# Antibody mutants against a periplasmic or secreted lipoprotein

Target, a periplasmic or secreted lipoprotein (possibly one domain of it): MPRKIREFKAQIEREGFIYLPKRGKGSHERWRHPLLGKTLTIPGKNSDDVPIYLEKQLEKLLTALEELREEEDS

Starting antibody Fv, numbered sequentially along each chain: VH: QVQLKQSGAELMKPGASVKISCKATGYTFTDDYIEWVKQRPGHGLEWIGEIYPRADYTNYNEKFKGKATLTADTSSNTAYMQLSSLTSEDSAVYYCARGEWLYVDDDDIDQMVFWGQGTSVTVSS VL: DIQLTQSPASLSASVGETVTITCRASGNIDDDLAWYQQKQGKSPQLLVYNANSLLDGVPSRFSGSGSGTQYSLKINSLQPEDFGNYYCQHSSDDRYTFGGGTKLELK

Predicted structure:
Amino acid sequence: MPRKIREFKAQIEREGFIYLPKRGKGSHERWRHPLLGKTLTIPGKNSDDVPIYLEKQLEKLLTALEELREEEDS
Amino acid sequence: QVQLKQSGAELMKPGASVKISCKATGYTFTDDYIEWVKQRPGHGLEWIGEIYPRADYTNYNEKFKGKATLTADTSSNTAYMQLSSLTSEDSAVYYCARGEWLYVDDDDIDQMVFWGQGTSVTVSS
Amino acid sequence: DIQLTQSPASLSASVGETVTITCRASGNIDDDLAWYQQKQGKSPQLLVYNANSLLDGVPSRFSGSGSGTQYSLKINSLQPEDFGNYYCQHSSDDRYTFGGGTKLELK
């Protein structure tokens, strides 16, 4: 069962993504991880299902983040 | 009181580089964008780019990629713009501006509310 | 990319007159449109955001209107301090775009 956008946003916030203030009412939410230098664009509303492509994007970014954390520890 | 104070006027030779500063006071420096805007006489306003220090985020108008470099020093609450390889086309007044959250229809949007006084850059011919 | 076309490029008017400045977008911008005033030798100042919302402290003689691709700034009963340049501006996810400006001069 796909999770909701609100749950996805809660996870990325815990992982260190920072919300970028949006410029207009019709703009998309963007979240940036400063250590990765990568930005996620979030479609839809908090009650919507997370699209599969966005879950796959996050999976790739979390893998990259783990590699950065391991390098810092070594 | 939110204030943005920019560095003074610069007289430059072609091919040189210049670095303009924008010091913020009365605001948590990292909590919003600092925008940069160019104004040539008779040419209106052009958006150059922005920096959001909290997110280590910079974003440029494509026209200014390679010309302008935006940085920030959070310990001094100062944003910087460096202009490289100066030509007469770079002669202008340059503004920094800071975003502020404004409420619209149950949403918050970020707008350029606070402006620095401008920095004149003149590139000799 | 959205382009903004302001008209007129310049306008002469007397104190007490009412003027309207227009801004046309090359595509639908869904009210993501602001208006700025710039007096000679000064920084730009935000007047209107989201097409028709006045920033706190801006006199009520200013009003913004429009939708879709057509927007206007109206200044009722011009005062001496209203002369200067006016710019419309659109915000997208990752950039700002300014109109070409309108110079409002005392007749």

All structures and binding outcomes here were computed predictions, not measurements.

## The third loops of both chains

The first mutant had leucine in place of heavy Asp56 and glutamate in place of heavy Ile109. Its predicted binding was weaker than that of the starting design, the initial reference. Leu56 kept the old contacts, but Ile109 had lain against target Arg23, Gly24 and Lys25, whereas glutamate only grazed Lys25. Salt bridges to Arg23 and Lys25 also disappeared, suggesting that this stretch needed nonpolar cover.

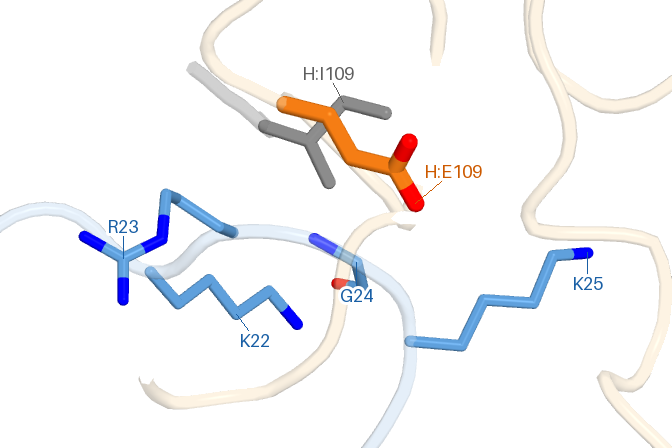
Glutamate in place of heavy Ile109 near target Lys22 to Lys25, with the old side chain gray, the new one orange and the target blue. In every panel, a dashed line is a polar contact in that particular model; some don't hold up in repeat predictions, and the text doesn't count them.

Arginine in place of heavy Gln111, with glutamine in place of light Asp93, gave a looser predicted binder. Gln111 had hydrogen-bonded to target Arg23, and Asp93 to Arg23, His28 and Arg30; neither replacement held a contact. Adding positive charge and removing negative charge probably suited this basic surface poorly.

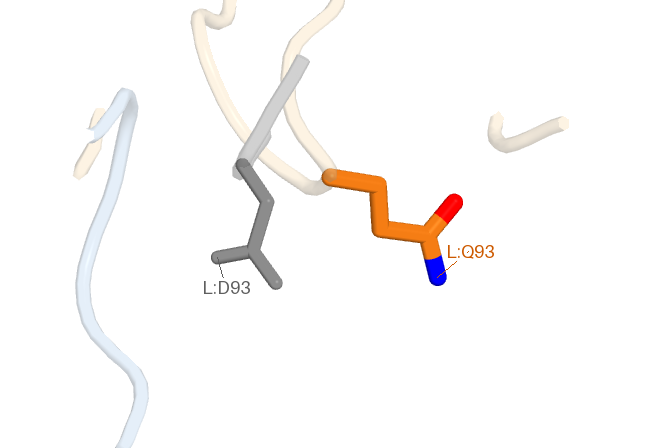
Glutamine in place of light Asp93, with the old binder laid onto the new pose and no target residue close enough to draw.

Glutamate in place of both heavy Trp101 and heavy Asp108, plus threonine in place of light Tyr96, looked like an upgrade in silico and became the reference. Position 101 kept target Pro21 but lost Tyr19, position 108 remained peripheral, and position 96 stopped packing on Arg23. These contacts did not explain the gain, though the extra negative charge may have helped.

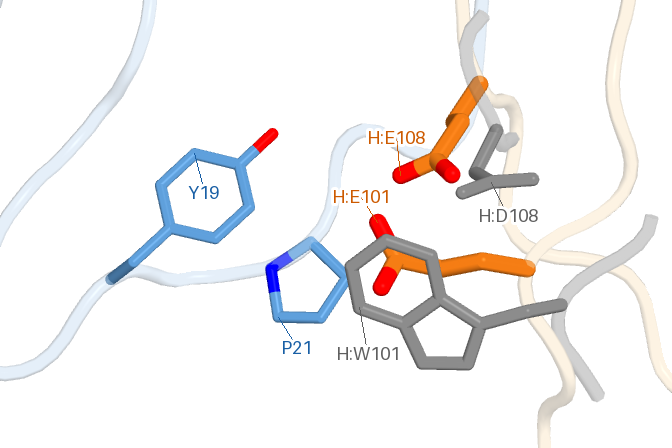
Glutamates in place of heavy Trp101 and Asp108, with target Tyr19 and Pro21.

Once alanine stood in place of both heavy Asp56 and heavy Asp110, the modelled interaction strengthened, and this mutant became the reference. The alanines gave up packing on target Pro34 and Pro21, respectively, but kept backbone hydrogen bonds to Arg32 and Lys22. Heavy Asp107 and Ile109 gained packing on Lys22. Backbone bonds need no carboxylate, so smaller side chains may have let the loops settle closer.

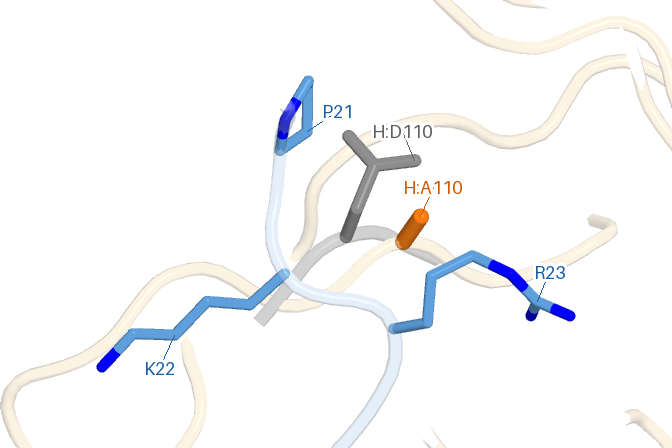
Alanine in place of heavy Asp110, with target Pro21, Lys22 and Arg23.

## Heavy CDR2 and its neighbours

Aspartate in place of heavy Glu50 and serine in place of light Asn50 made the antibody bind worse in the prediction. The shorter acid kept the salt bridge to target Arg23 but no longer packed against it, and serine lost a marginal touch on Lys25. Reach may therefore have mattered as well as charge.

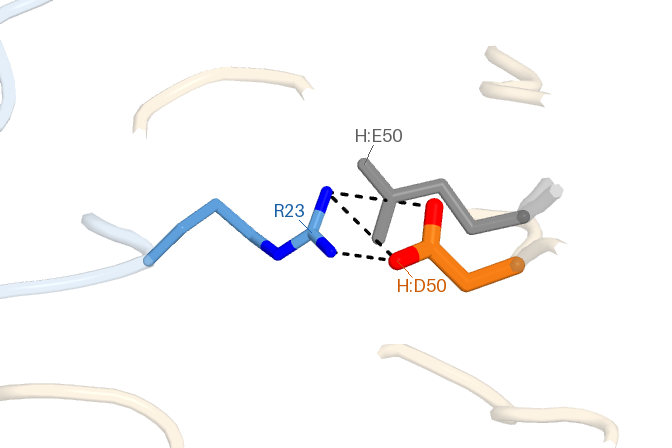
Aspartate in place of heavy Glu50, with target Arg23.

With aspartate in place of heavy Tyr52 and arginine in place of heavy Tyr57, computed binding was far weaker than the reference's. No reliable pose emerged. Both rings had covered target Leu20, with Tyr52 also on Pro21 and Tyr57 contacting Arg30 and Arg32. Charged groups were probably poor partners for a nonpolar patch bordered by arginines.

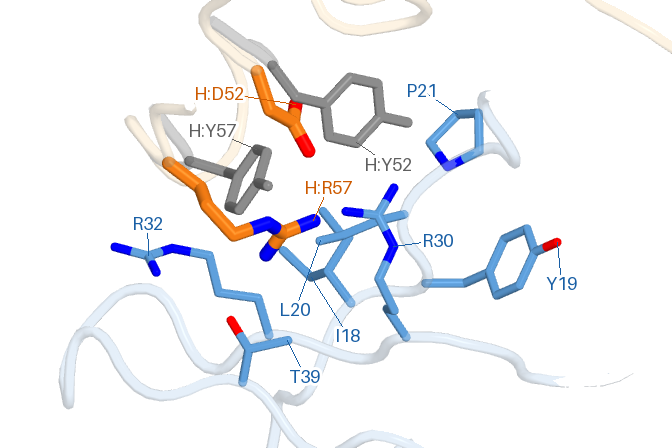
Aspartate and arginine in place of heavy Tyr52 and Tyr57, laid onto the earlier pose near target Leu20, Pro21, Arg30 and Arg32.

The next mutant had phenylalanine in place of heavy Tyr52, glutamate in place of light Asp30 and leucine in place of light Ser92. Its predicted binding was lower. Phenylalanine preserved the packing on target Leu20 and Pro21, but light positions 30, 32 and 93 lost hydrogen bonds to Lys25, Arg23 and Arg30. The light-chain mutations thus seemed the likelier cause.

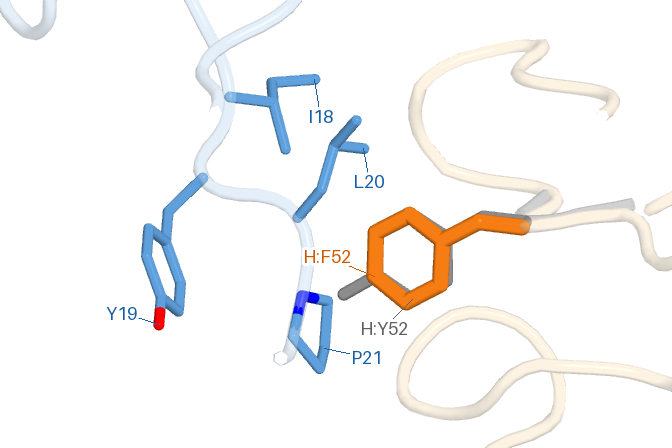
Phenylalanine in place of heavy Tyr52, with target Ile18 to Pro21.

Leucine in place of heavy Glu101 and glutamate in place of light Asp93 gave a binder predicted to be about as tight as the reference, which stayed. Leucine still packed on target Pro21, and glutamate kept the salt bridge to Arg30. Hydrogen bonding to Arg23 passed to light Ser92 and Arg95, perhaps offsetting the loss of heavy Glu35's salt bridge.

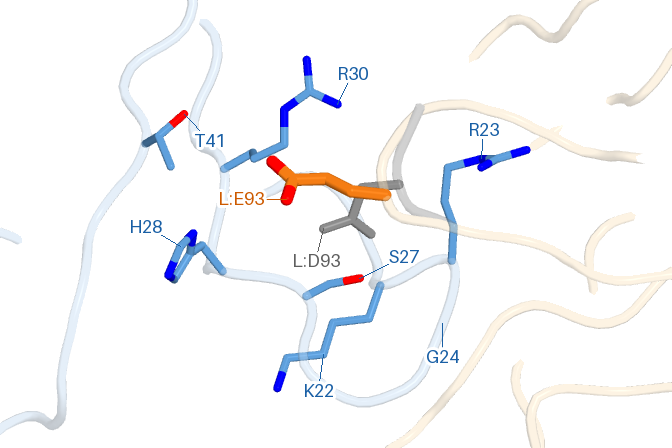
Glutamate in place of light Asp93, with target Arg23, His28 and Arg30.

Asparagine in place of heavy Tyr33 and arginine in place of heavy Tyr57 looked like a large downgrade in silico. The complex could not be modelled with confidence. Tyr33 had packed on target Pro21 and Arg23 and hydrogen-bonded to Pro21 and Arg30, a span asparagine was unlikely to cover. Arginine at 57 again came with a second mutation, so its share remained uncertain.

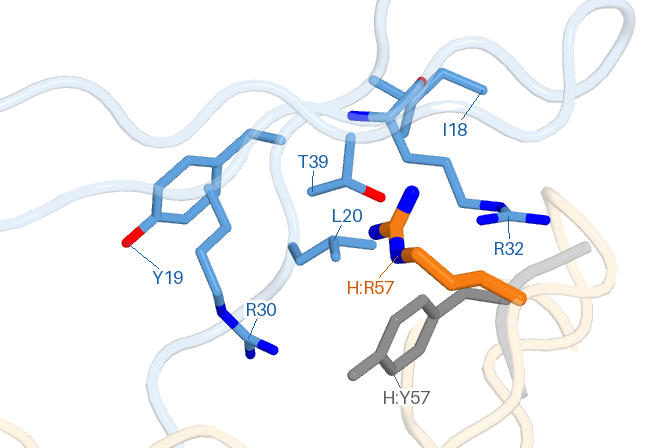
Arginine in place of heavy Tyr57, laid onto the earlier pose near target Leu20, Arg30 and Arg32.

With glutamine in place of heavy Tyr52, arginine in place of heavy Glu101 and leucine in place of heavy Ile109, the modelled interaction weakened. Glutamine reached target Leu20 but not Pro21, while leucine kept Lys22 and Gly24 but lost Arg23 and Lys25. Arginine still packed on Pro21, yet brought positive charge toward a basic loop. Any of these could have contributed.

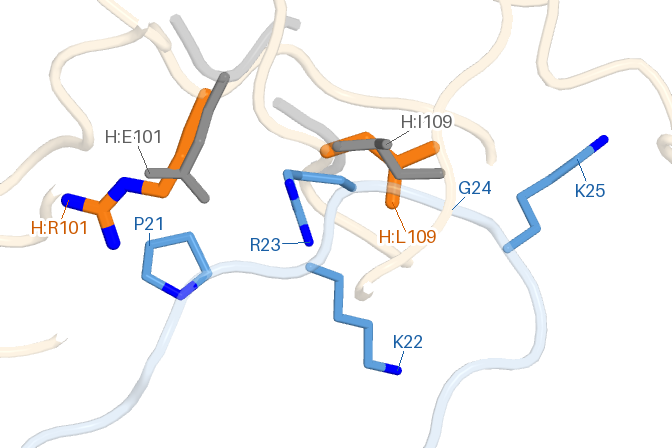
Leucine and arginine in place of heavy Ile109 and Glu101, with target Pro21 to Lys25.

Histidine in place of heavy Tyr52 and leucine in place of light Asp32 made the antibody bind better in the prediction, and both entered the reference. The smaller ring still covered target Leu20 and Pro21. Leucine lost a hydrogen bond to Lys25 but kept packing on Gly24 and Lys25, plausibly suiting the lysine's hydrocarbon stem. Light Asp30 gained packing on Lys25, and light Ser91 a hydrogen bond to the Arg23 backbone.

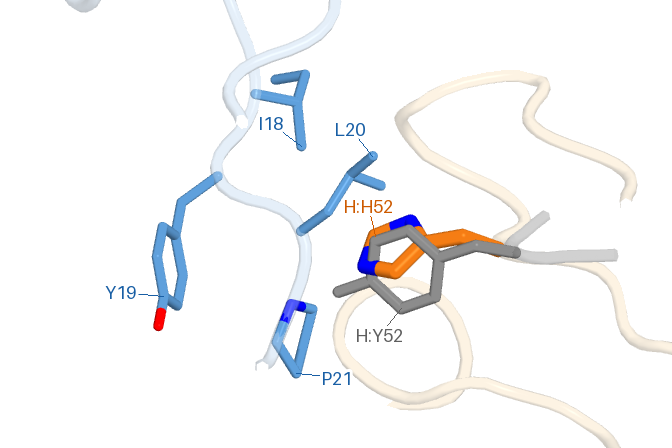
Histidine in place of heavy Tyr52, with target Ile18 to Pro21.

## Around the target's Pro21 to Lys25 loop

For threonine in place of heavy Tyr33 with proline in place of light Ser92, computed binding was far weaker. Proline kept the backbone hydrogen bond to target Arg23, but threonine scarcely reached Pro21. Heavy Glu35 lost its salt bridge to Arg23 and heavy His52 its packing on Pro21, suggesting that the tyrosine had supported its neighbours too.

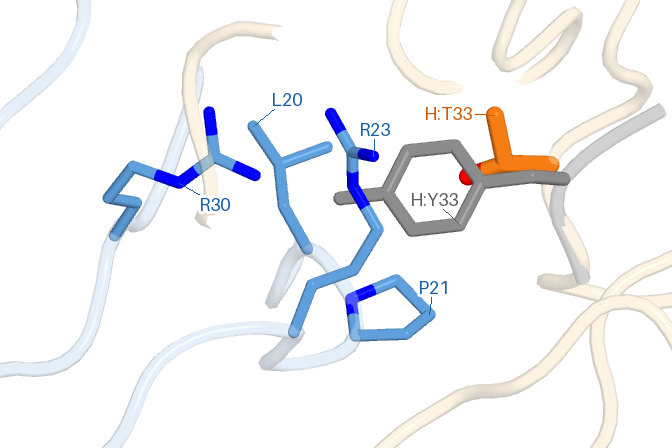
Threonine in place of heavy Tyr33, with target Pro21, Arg23 and Arg30.

Another mutant had serine in place of heavy Tyr33, proline in place of light Leu32 and serine in place of light Thr96. Its predicted binding was lower. Ser33 held none of the tyrosine's contacts, and Pro32 kept target Gly24 but lost Lys25. Ser96 preserved a hydrogen bond that threonine had by then formed with Arg23, so the other two mutations were more suspect.

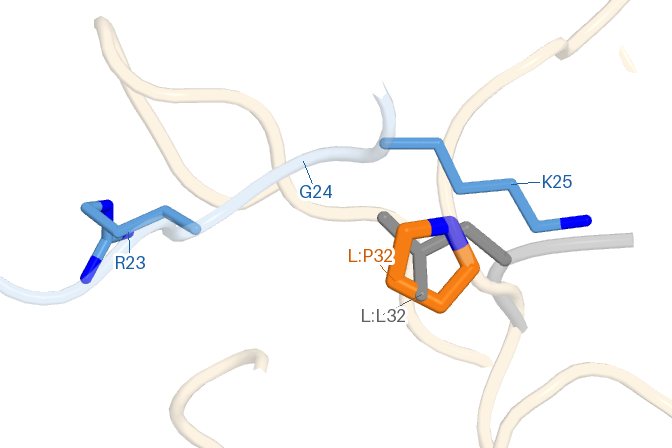
Proline in place of light Leu32, with target Arg23, Gly24 and Lys25.

Tryptophan in place of heavy Asp105 and leucine in place of heavy Asp107 gave a far looser predicted binder. The aspartates had formed salt bridges with target Lys25 and Lys22, respectively. Neither replacement held a contact and the pose changed, as though those charge pairs had helped position the antibody.

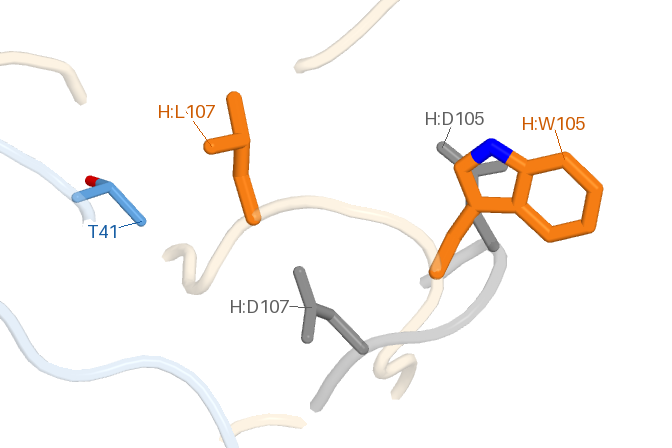
Tryptophan and leucine in place of heavy Asp105 and Asp107, with the old binder laid onto the new pose and target Thr41 drawn.

Tyrosine in place of heavy His52, with histidine in place of light Ser92, looked like a large downgrade in silico. Tyrosine packed on target Leu20 and Pro21 as it had in earlier references. Light positions 91 and 92, however, both lost hydrogen bonds to Arg23, hinting that bulk at 92 disturbed that loop.

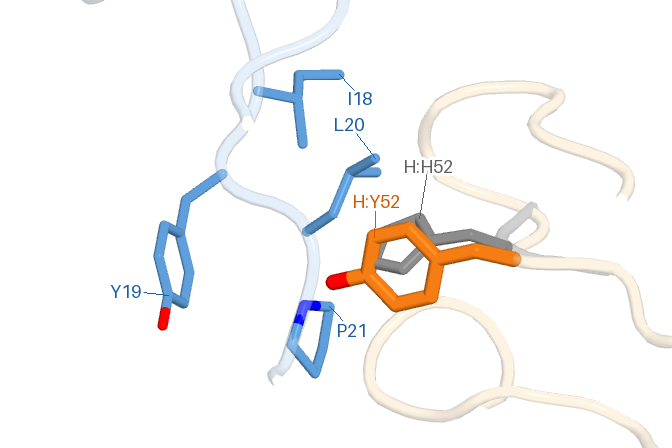
Tyrosine in place of heavy His52, with target Ile18 to Pro21.

Once serine stood in place of heavy Glu35 and proline in place of heavy Ala55, the modelled interaction was greatly weakened. Serine lost the salt bridge to target Arg23. Proline added packing on Leu20 and Pro34 but, having no amide hydrogen, lost the backbone bond to Arg32. The broader packing apparently could not repay those polar losses.

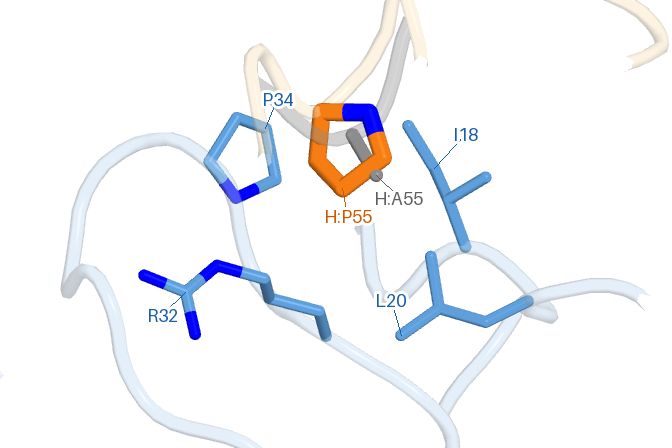
Proline in place of heavy Ala55, with target Ile18, Leu20, Arg32 and Pro34.

Phenylalanine in place of heavy His52, asparagine in place of heavy Val104 and arginine in place of light Ser92 made predicted binding far worse. No dependable pose remained. Phenylalanine had fitted earlier and Val104 had only brushed target Lys25, so a plausible cause was arginine at a position that had bonded to target Arg23.

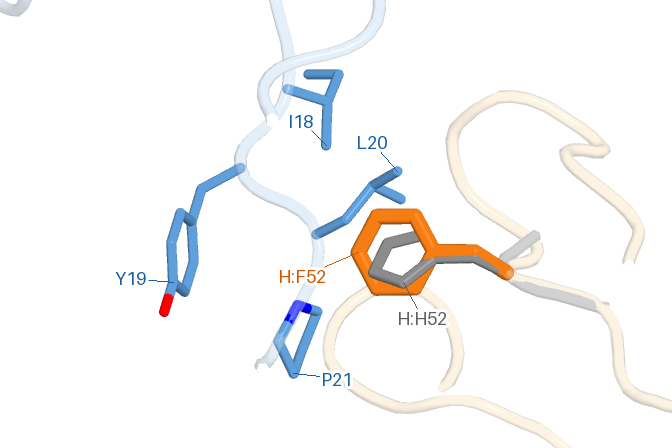
Phenylalanine in place of heavy His52, laid onto the earlier pose near target Ile18 to Pro21.

## The whole interface

The best design carried heavy His52, Ala56, Glu101, Glu108 and Ala110 with light Leu32 and Thr96. It had a confidently modelled interface and was predicted to bind far better than the start.

Its sequence: VH: QVQLKQSGAELMKPGASVKISCKATGYTFTDDYIEWVKQRPGHGLEWIGEIHPRAAYTNYNEKFKGKATLTADTSSNTAYMQLSSLTSEDSAVYYCARGEELYVDDDEIAQMVFWGQGTSVTVSS VL: DIQLTQSPASLSASVGETVTITCRASGNIDDLLAWYQQKQGKSPQLLVYNANSLLDGVPSRFSGSGSGTQYSLKINSLQPEDFGNYYCQHSSDDRTTFGGGTKLELK

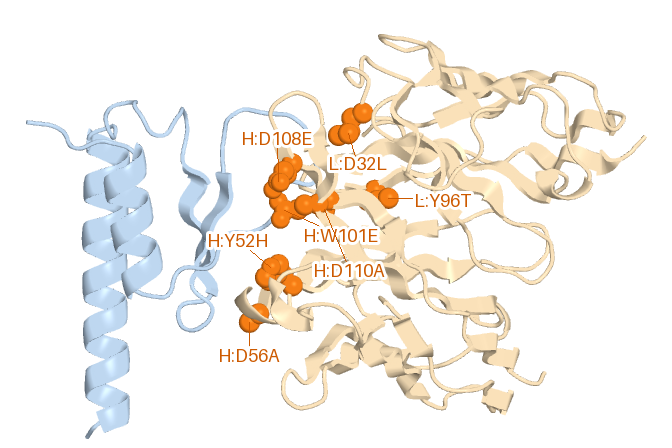
The final complex, target pale blue and binder pale orange, with side chains that differ from the start as orange spheres.

Because mutations always came in groups, each positional preference was an inference. The predictions favored acids facing the target's basic residues: heavy Glu35 and Glu50 at Arg23, heavy Asp107 at Lys22, heavy Asp105 at Lys25, and light aspartate or glutamate at 93 near Arg30. They favored rings over target Leu20 and Pro21, namely heavy Tyr33, His52 and Tyr57, and nonpolar cover along Lys22 to Lys25 from heavy Ile109 and light Leu32. Small residues suited the backbone-bonding positions, heavy 55, 56 and 110 and light 92.

The predictions disfavored adding arginines, replacing those rings with small polar or charged residues, removing the salt-bridging acids, enlarging light Ser92 and putting proline at heavy 55.